# Mutating an antibody Fv against an ArnR1-like winged helix protein

The target is an ArnR1-like winged helix-turn-helix domain-containing protein from a Nitrososphaerota archaeon.

Target sequence, possibly one domain of the protein: MIRRSKLEVFMDIMKVVAEEREMRRTRIMYKANLAWKVLNEALDSMEKRGMLQSEETPSGVFVKLTPTGKEILDRFCEVESVFVERTDAAIQLMYPTTKMNALR

Starting Fv, with heavy (H:) and light (L:) chains each numbered sequentially: VH: EVQLVESGGGLVQPGGSLRLSCAASGFTFSDYYMHWVRQATGKGLEWVSGINDKGKTFYPDSVKGRFTISRENAKNSLYLQMNSLRAGDTAVYYCARVILLYNGPFYYIDVWGQGTTVTVSS VL: DIQMTQSPSTLSASVGDRVTITCRASQSVHGFLAWYQQKPGKAPKLLIYKASTLQSGVPSRFSGSGSGTEFTLTISSLQPDDFATYYCKQGVSFGTFGQGTKVEIK

Modelled complex:
Amino acid sequence: MIRRSKLEVFMDIMKVVAEEREMRRTRIMYKANLAWKVLNEALDSMEKRGMLQSEETPSGVFVKLTPTGKEILDRFCEVESVFVERTDAAIQLMYPTTKMNALR
Amino acid sequence: EVQLVESGGGLVQPGGSLRLSCAASGFTFSDYYMHWVRQATGKGLEWVSGINDKGKTFYPDSVKGRFTISRENAKNSLYLQMNSLRAGDTAVYYCARVILLYNGPFYYIDVWGQGTTVTVSS
Amino acid sequence: DIQMTQSPSTLSASVGDRVTITCRASQSVHGFLAWYQQKPGKAPKLLIYKASTLQSGVPSRFSGSGSGTEFTLTISSLQPDDFATYYCKQGVSFGTFGQGTKVEIK
């Protein structure tokens, strides 16, 4: 397994959690391919920073992005896309370039 | 030396109420999640309520609004108030100590009480 | 939510037999599965937690294995004291036990 940086781990978790309105911690571990200790440390750090929130329910412990977390993820994905080659003019015609705030 | 002892079971008519108690000893009661689990005669195990170490309560839909779990940490006691009882609530009720593996969210029961029998019959 | 299915529901065996009980989860529970033994008229007793770790005082003839969605409880040489009903329970939520496997004398 290739080790990820802490930033990569945080972004992978946020991308996974964003796939659904809320996601069980065990499902996050599976989809992000993380050991429990690494996942728990990352989630605690991100919660302290206000990016995620957790709720303990009878069906498990569920995690969702806060509005702040979603904004951070959106900004990060916009920065990432600057360094990805884009050669498909048809994509731009279907999804015209807009200001970063408008992508929300 | 860890012990859980249930009491308060009995015969009650449909629509009636009972209050179950569980006396805990041999451990720091306030540090643990506690559950109630029931078993109808000849049937499997069914979780029916939980309370965490901070007093937050949890219920399945089958008993929500009818059952209330509570704890008195100073008395090492767990309770289950059961209202609006139905024939389907007839079971042996177990008090259970729950362990949080790796500080959560993984749970298992390591100690069970002997059970107390609740019979709901007209 | 997570469904737990045990097989078989009932198993007839003789003293000395090797017995295997299977528990399957509808989603991965990783290694977080417990096995419980219950004798008639008695409370359940924890045998195994974390899929394969024996609880203190449990005889070494009991073993557990598996991860993800499929788990087994094995009794290497069945003893008279082992005739009981066995339940699995996943540890990622509060309320999901398997339906039980009754081990009876043949």
């Amino acid at each position: 397994m290739i080790r990820r940086s802490k930033l990569e781990v945080f972004m992978d978790i946020m991308k996974v959690v964003a796939e659904e309105r809320e996601m069980r911690r065990t499902r996050i571990m599976y989809k992000a391919n993380l050991a429990w200790k690494v996942l728990n440390e990352a989630l605690d750090s991100m919660e302290k920073r206000g990016m995620l929130q957790s709720e303990e329910t009878p069906s498990g412990v569920f995690v969702k992005l806060t509005p702040t977390g979603k904004e951070i993820l959106d900004r990060f994905c916009e920065v990432e896309s600057v360094f990805v080659e884009r050669t498909d003019a048809a994509i731009q015609l279907m999804y015209p370039t807009t200001k970063m705030n408008a992508l929300r | 030396e860890v012990q859980l002892v249930e009491s308060g079971g009995g015969l009650v008519q449909p629509g009636g109420s009972l209050r179950l108690s569980c006396a805990a000893s041999g451990f720091t009661f306030s540090d643990y999640y506690m559950h109630w689990v029931r078993q109808a005669t000849g049937k499997g195990l069914e979780w029916v309520s939980g309370i965490n170490d901070k007093g937050k309560t949890f219920y399945p839909d089958s008993v929500k609004g009818r059952f209330t779990i509570s704890r008195e940490n100073a008395k090492n006691s767990l309770y289950l108030q059961m209202n609006s009882l139905r024939a389907g609530d007839t079971a042996v009720y177990y008090c259970a100590r729950v362990i949080l593996l790796y500080n959560g969210p993984f749970y298992y029961i390591d100690v069970w009480g002997q059970g107390t029998t609740v019979t709901v019959s007209s | 939510d997570i469904q737990m299915t045990q097989s078989p529901s009932t198993l007839s065996a003789s003293v000395g037999d090797r017995v295997t009980i299977t528990c399957r989860a509808s989603q991965s529970v990783h290694g977080f599965l417990a096995w419980y033994q219950q004798k008639p008229g008695k409370a359940p007793k924890l045998l195994i937690y974390k899929a394969s770790t024996l609880q203190s005082g449990v005889p070494s003839r009991f073993s557990g294995s598996g991860s993800g969605t499929e788990f087994t409880l094995t009794i290497s040489s069945l003893q008279p004291d082992d005739f009981a009903t066995y339940y699995c329970k996943q540890g990622v939520s509060f309320g999901t036990f398997g339906q039980g496997t009754k081990v009876e004398i043949k």

All structures and outcomes here are computed predictions about the binding interface, not measurements.

## 1. H:Phe106 and H:Tyr107

For H: phenylalanine 106 to isoleucine together with H: tyrosine 107 to asparagine, predicted binding is lower than for the starting design, our first template.

Both positions lie in CDR-H3. In the template, H:Phe106 rests against the target's Thr26 and Trp36, while H:Tyr107 hydrogen bonds to its Glu56. Two large rings give way to smaller side chains, and asparagine may be too short to reach the glutamate. The variant cannot be placed reliably on the target, so the two effects remain entangled. The template stays.

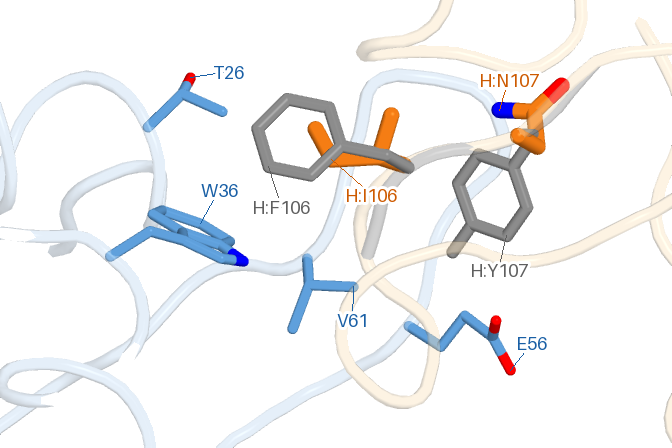
H: phenylalanine 106 to isoleucine and H: tyrosine 107 to asparagine, with old side chains in gray, new ones in orange, and the target's Thr26, Trp36, Glu56 and Val61 in blue. Only one of the repeated predictions is pictured each time, with dashes for its possible hydrogen bonds; the description keeps to bonds found in a majority of the models.

## 2. H:Tyr59 and L:Ser93

Introducing H: tyrosine 59 to leucine and L: serine 93 to histidine is predicted to lower binding sharply.

H:Tyr59, in CDR-H2, only grazes the target's Pro58, whereas L:Ser93, in CDR-L3, sits against Ser59 in the same target loop. A histidine ring could crowd a spot that suits serine, but there is no dependable model of the complex to confirm this. Neither mutation is kept.

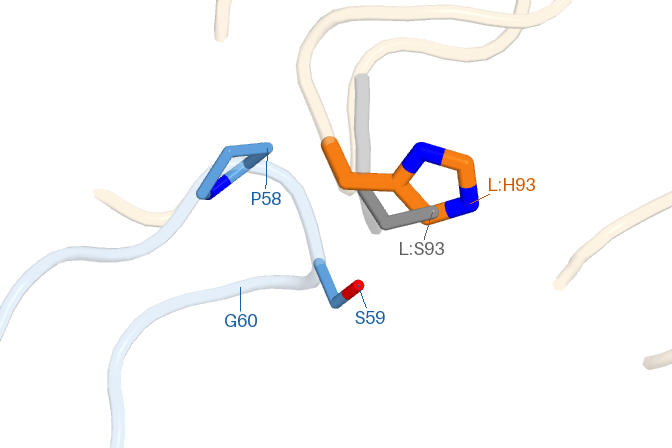
L: serine 93 to histidine, beside the target's Pro58, Ser59 and Gly60.

## 3. L:Val92

Consider L: valine 92 to leucine. Relative to the template, the predicted affinity for the target is raised.

Valine at this CDR-L3 position touches the target's Thr26. Leucine keeps that contact and also reaches Arg24. An arginine offers a nonpolar stalk as well as a charged tip, so one extra carbon plausibly buys useful packing. Because the mutation comes alone, it earns the credit, and this variant becomes the template.

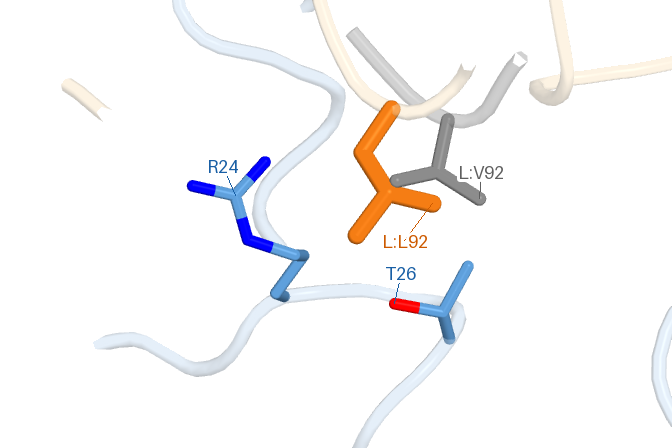
L: valine 92 to leucine, with the target's Arg24 and Thr26.

## 4. H:Tyr107

With H: tyrosine 107 to lysine, the modelled hold on the target loosens greatly.

A positive charge near the target's Glu56 looks attractive on paper. Yet lysine only brushes Glu56 and Val61, the tyrosine's hydrogen bond disappears, and H:Pro105 loses contact with Val61. The rigid ring probably positions its hydroxyl, and supports the surrounding loop, in a way a flexible chain cannot. Tyrosine is retained.

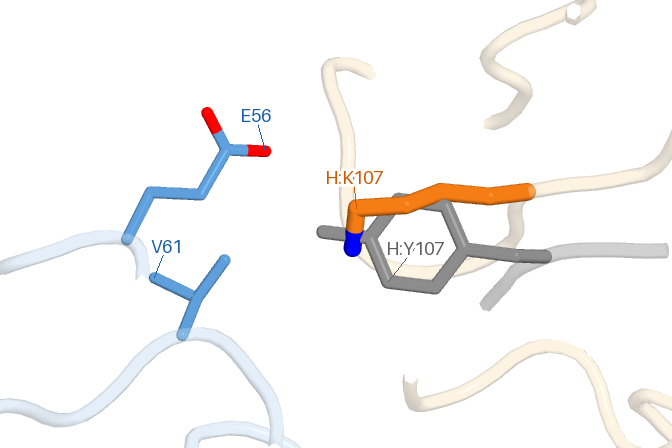
H: tyrosine 107 to lysine, near the target's Glu56 and Val61.

## 5. H:Tyr59 and H:Phe106

Once H: tyrosine 59 to lysine and H: phenylalanine 106 to isoleucine are made, the binder is expected to grip the target about as tightly as the template does.

H:Lys59 skims the target's Pro58 just as tyrosine did. H:Ile106 has only slight contact with Thr26, where phenylalanine packed properly. Elsewhere, L:His30 picks up Thr26 and L:Phe94 lets go of Glu56. Both mutated positions seem tolerant, which hints that H:Asn107 and L:His93 were the costlier changes in variants 1 and 2. The template is unchanged.

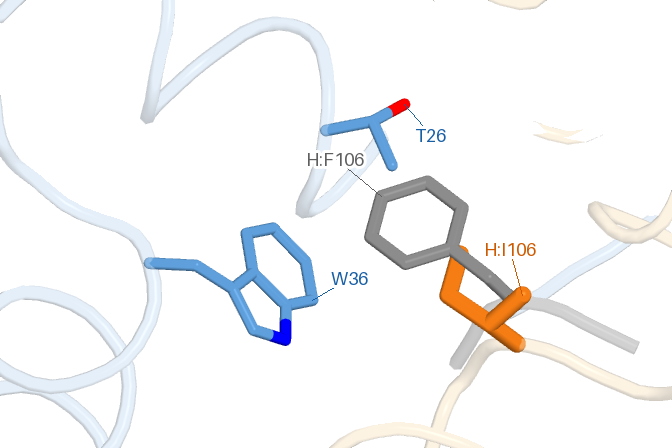
H: phenylalanine 106 to isoleucine, with the target's Thr26 and Trp36.

## 6. H:Pro105 and L:Gly31

Scoring H: proline 105 to methionine with L: glycine 31 to glutamate suggests better predicted binding.

H:Pro105 lies against the target's Arg25 and Val61. Methionine gives up Val61 but spreads across Arg25, Thr26, Met29 and Trp36, a helical patch that should suit a long, pliable, nonpolar side chain. The nearby H:Asn103 also gains a backbone hydrogen bond to Arg25.

In CDR-L1, glycine had no lasting contact, whereas L:Glu31 hydrogen bonds to the target's Tyr30. Either mutation could account for the gain, and both enter the template.

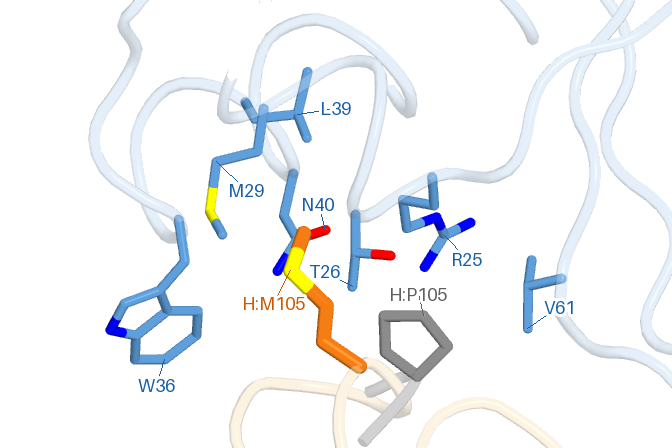
H: proline 105 to methionine, among target residues including Arg25, Thr26, Met29, Trp36 and Val61.

## 7. H:Phe58 and L:Glu31

For H: phenylalanine 58 to leucine combined with L: glutamate 31 to aspartate, predicted binding is much lower.

H:Phe58, in CDR-H2, covers the target's Glu56, Thr57 and Pro58, where a strand runs into a loop. Leucine lacks its broad, flat face. Aspartate keeps the charge of L:Glu31 but is one carbon shorter and may fall short of the target's Tyr30. These remain guesses, since no trustworthy binding orientation emerges. Both mutations are dropped.

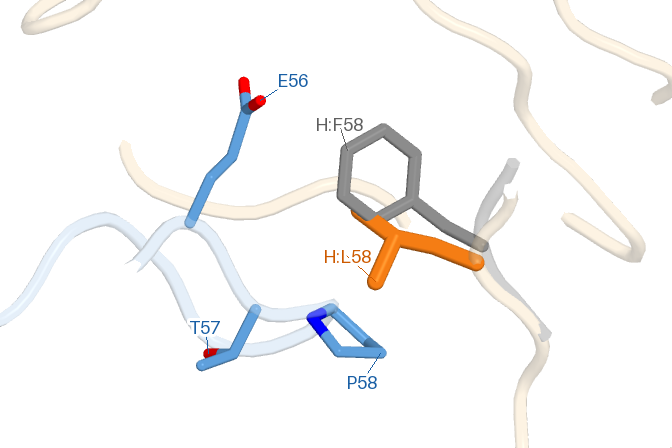
H: phenylalanine 58 to leucine, against the target's Glu56, Thr57 and Pro58.

## 8. L:His30

Introducing L: histidine 30 to aspartate is expected to lower binding.

The histidine, in CDR-L1, leans on the target's Tyr30. Aspartate contacts Met29 instead, exchanging a pairing of two rings for a carboxylate beside a nonpolar side chain, probably a poor trade. L:Leu92 also loses Arg24, and a new contact between H:Tyr107 and Val61 does not compensate. The template keeps its histidine.

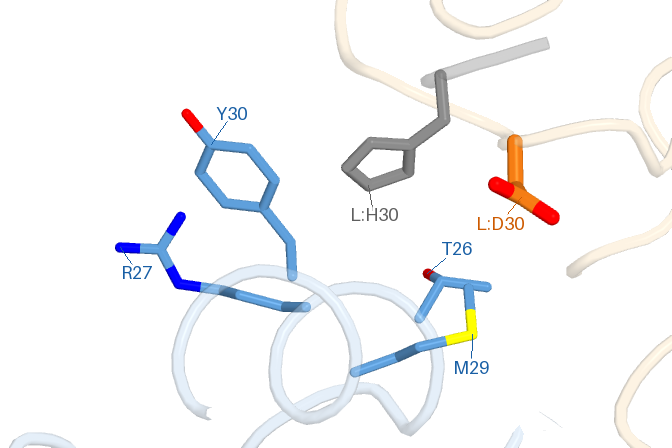
L: histidine 30 to aspartate, with the target's Thr26, Arg27, Met29 and Tyr30.

## 9. H:Asn52 and H:Phe58

Consider H: asparagine 52 to lysine along with H: phenylalanine 58 to lysine. The computed affinity falls far below that of the template.

H:Asn52, also in CDR-H2, sits at the fringe of the target's Glu56. Two lysines might be expected to attract that acid, but the ring covering Glu56 through Pro58 is sacrificed, and the new charges may repel the binder's own H:Lys56. The variant's placement is too uncertain to tell which matters, and it is set aside.

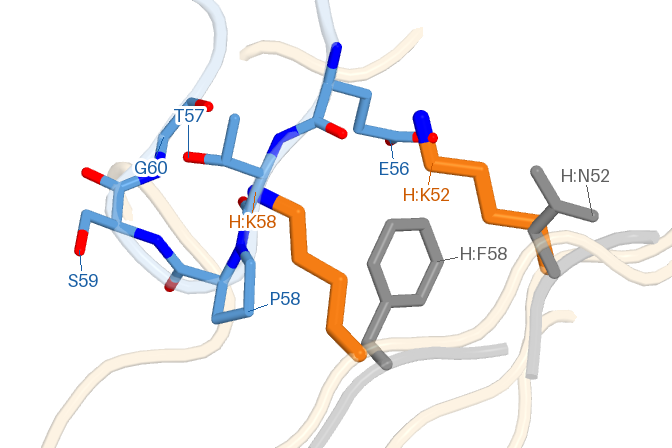
H: asparagine 52 to lysine and H: phenylalanine 58 to lysine, overlaid on the template's pose beside target residues Glu56 through Gly60.

## 10. H:Tyr107

With H: tyrosine 107 to leucine, the predicted hold on the target loosens.

Leucine has no hydroxyl to offer the target's Glu56 and makes no persistent contact at all. Hydrogen bonds appear elsewhere, from H:Asn52 to Glu56 and from H:Asn103 to Asn40, without making up the difference. Nonpolar bulk alone appears insufficient here, just as charge did. The template stands.

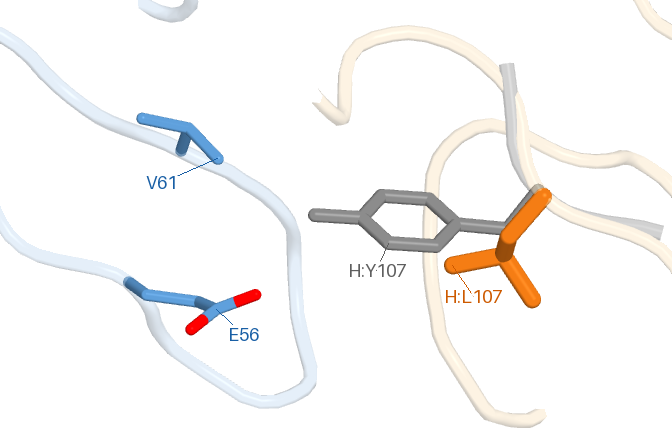
H: tyrosine 107 to leucine, near the target's Glu56 and Val61.

## 11. H:Phe58 and H:Gly104

Once H: phenylalanine 58 to tryptophan and H: glycine 104 to arginine are in place, the modelled grip is about as tight as the template's.

Tryptophan still covers the target's Glu56 and Pro58, though not Thr57. It hydrogen bonds to the backbone of Glu56, while H:Lys56 loses its own bond to that backbone. In CDR-H3, glycine hardly met Val61, but H:Arg104 forms a salt bridge with Glu56 and a backbone hydrogen bond to Arg25.

New polar contacts need not bring a net gain, perhaps because shedding water and immobilizing a long side chain both cost energy. Neither mutation is adopted.

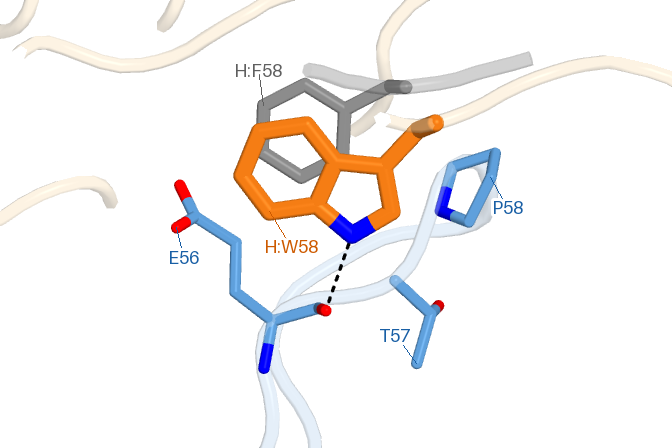
H: phenylalanine 58 to tryptophan, with the target's Glu56, Thr57 and Pro58.

## 12. H:Tyr33 and H:Phe58

Scoring H: tyrosine 33 to serine with H: phenylalanine 58 to tryptophan points to poorer predicted binding.

H:Tyr33, in CDR-H1, both presses against the target's Glu56 and hydrogen bonds to it. Serine also carries a hydroxyl, but on a much shorter side chain, and it keeps neither contact. H:Trp58 behaves as in variant 11, again with the loss of the H:Lys56 bond.

H:Asn52 and H:Tyr107 add contacts with Glu56, and H:Asn103 bonds to Asn40, but these are not enough. Losing H:Tyr33 is the likelier cause, although tryptophan is never tested alone. The template remains.

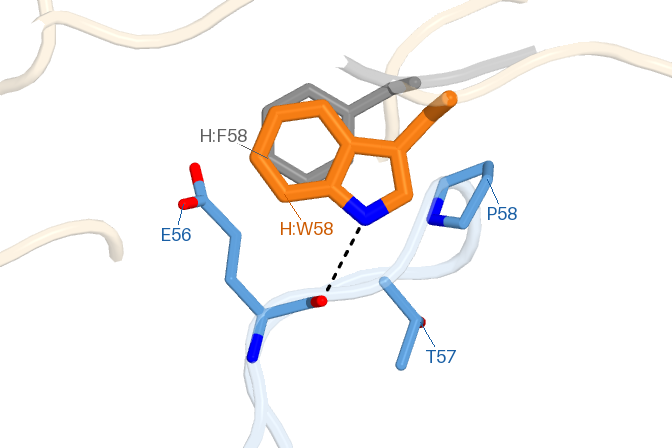
H: phenylalanine 58 to tryptophan in variant 12, beside the target's Glu56, Thr57 and Pro58.

## 13. H:Leu101 and L:His30

For H: leucine 101 to lysine paired with L: histidine 30 to tyrosine, predicted binding is higher.

L:Tyr30 preserves the histidine's contact with the target's Tyr30 and extends to Thr26. Together with the aspartate result, this suggests that the site prefers a generous aromatic surface. H:101, in CDR-H3, has no stable target contact as either residue, but an indirect effect is possible, and H:Asn103 now packs against Asn40. Both mutations join the template.

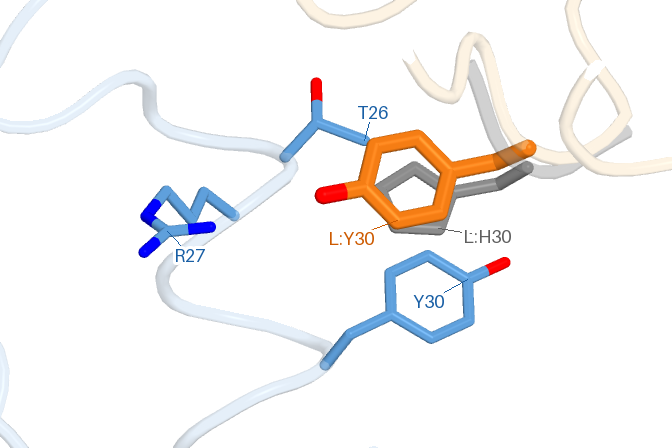
L: histidine 30 to tyrosine, with the target's Thr26, Arg27 and Tyr30.

## 14. H:Leu100 and H:Asn103

Introducing H: leucine 100 to serine and H: asparagine 103 to glycine is predicted to raise binding.

Neither leucine nor serine at H:100 engages the target consistently. H:Gly103 keeps the backbone hydrogen bond to Arg25 but surrenders asparagine's bond and packing with Asn40. The neighboring H:Tyr102 gains a backbone hydrogen bond to Asn40, while L:Leu92 loses one to Arg24.

The contacts alone do not explain the improvement, though glycine may let CDR-H3 settle into a less strained shape. The pair is carried forward.

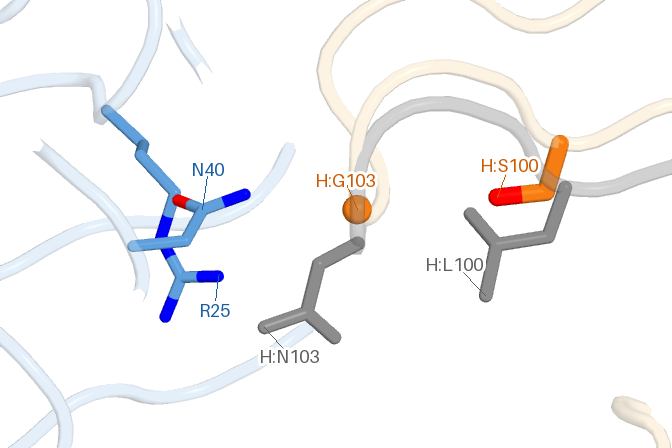
H: leucine 100 to serine and H: asparagine 103 to glycine, with the target's Arg25 and Asn40.

## 15. H:Tyr102 and H:Tyr107

Consider H: tyrosine 102 to leucine together with H: tyrosine 107 to glycine. Relative to the template, the predicted affinity is greatly lowered.

H:Tyr102 lies against the target's Trp36 and has the backbone bond to Asn40, while H:Tyr107 bonds to Glu56. Removing both rings probably weakens CDR-H3 at two separate anchor points, and no convincing complex is obtained. Earlier results implicate H:107, leaving the share of H:102 unknown. The template is retained.

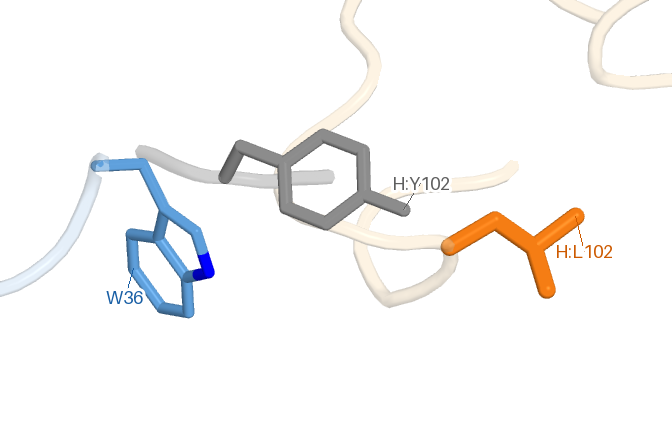
H: tyrosine 102 to leucine, overlaid on the template's pose next to the target's Trp36.

## What the predictions favor for this target

Variant 14 is the best design overall, with a confidently modelled interface and far better predicted binding than the start. It carries H:Ser100, H:Lys101, H:Gly103, H:Met105, L:Tyr30, L:Glu31 and L:Leu92.

Final sequence: VH: EVQLVESGGGLVQPGGSLRLSCAASGFTFSDYYMHWVRQATGKGLEWVSGINDKGKTFYPDSVKGRFTISRENAKNSLYLQMNSLRAGDTAVYYCARVISKYGGMFYYIDVWGQGTTVTVSS VL: DIQMTQSPSTLSASVGDRVTITCRASQSVYEFLAWYQQKPGKAPKLLIYKASTLQSGVPSRFSGSGSGTEFTLTISSLQPDDFATYYCKQGLSFGTFGQGTKVEIK

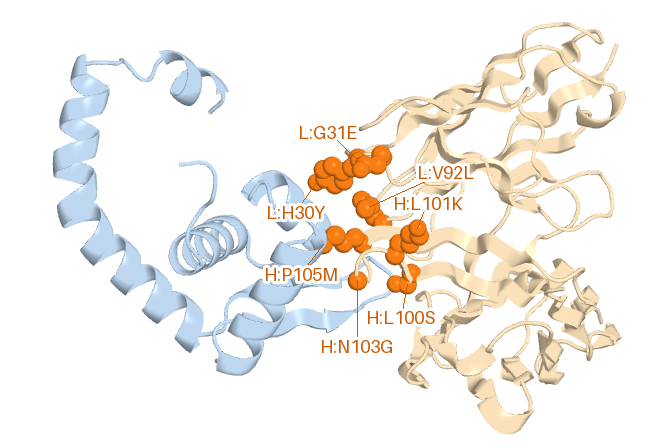
The whole final complex, with the target in pale blue, the binder in pale orange, and side chains that differ from the start as orange spheres.

At the target's Glu56, the predictions favor a ring of hydrogen-bonding partners: H:Tyr33, H:Asn52, H:Lys56 and H:Tyr107. The case for H:Tyr107 is strongest, since every variant replacing it fares worse. The adjoining loop calls for aromatic cover of Pro58, supplied by H:Phe58, the framework residue H:Trp47 and L:Phe94, and probably a small residue at L:93.

Around the target's helices, the models favor side chains with reach. L:Leu92 spans Arg24 and Thr26, H:Met105 covers the patch from Arg25 to Trp36, and L:Tyr30 and L:Glu31 engage the target's Tyr30. H:Tyr102 rests on Trp36 and, with H:Gly103, supplies backbone bonds to Asn40 and Arg25. Only L:Leu92 is shown to help on its own, as the other gains come in pairs.

The predictions argue against shrinking the aromatic residues around Glu56, trading them for lysine in pursuit of its charge, or placing aspartate at L:30.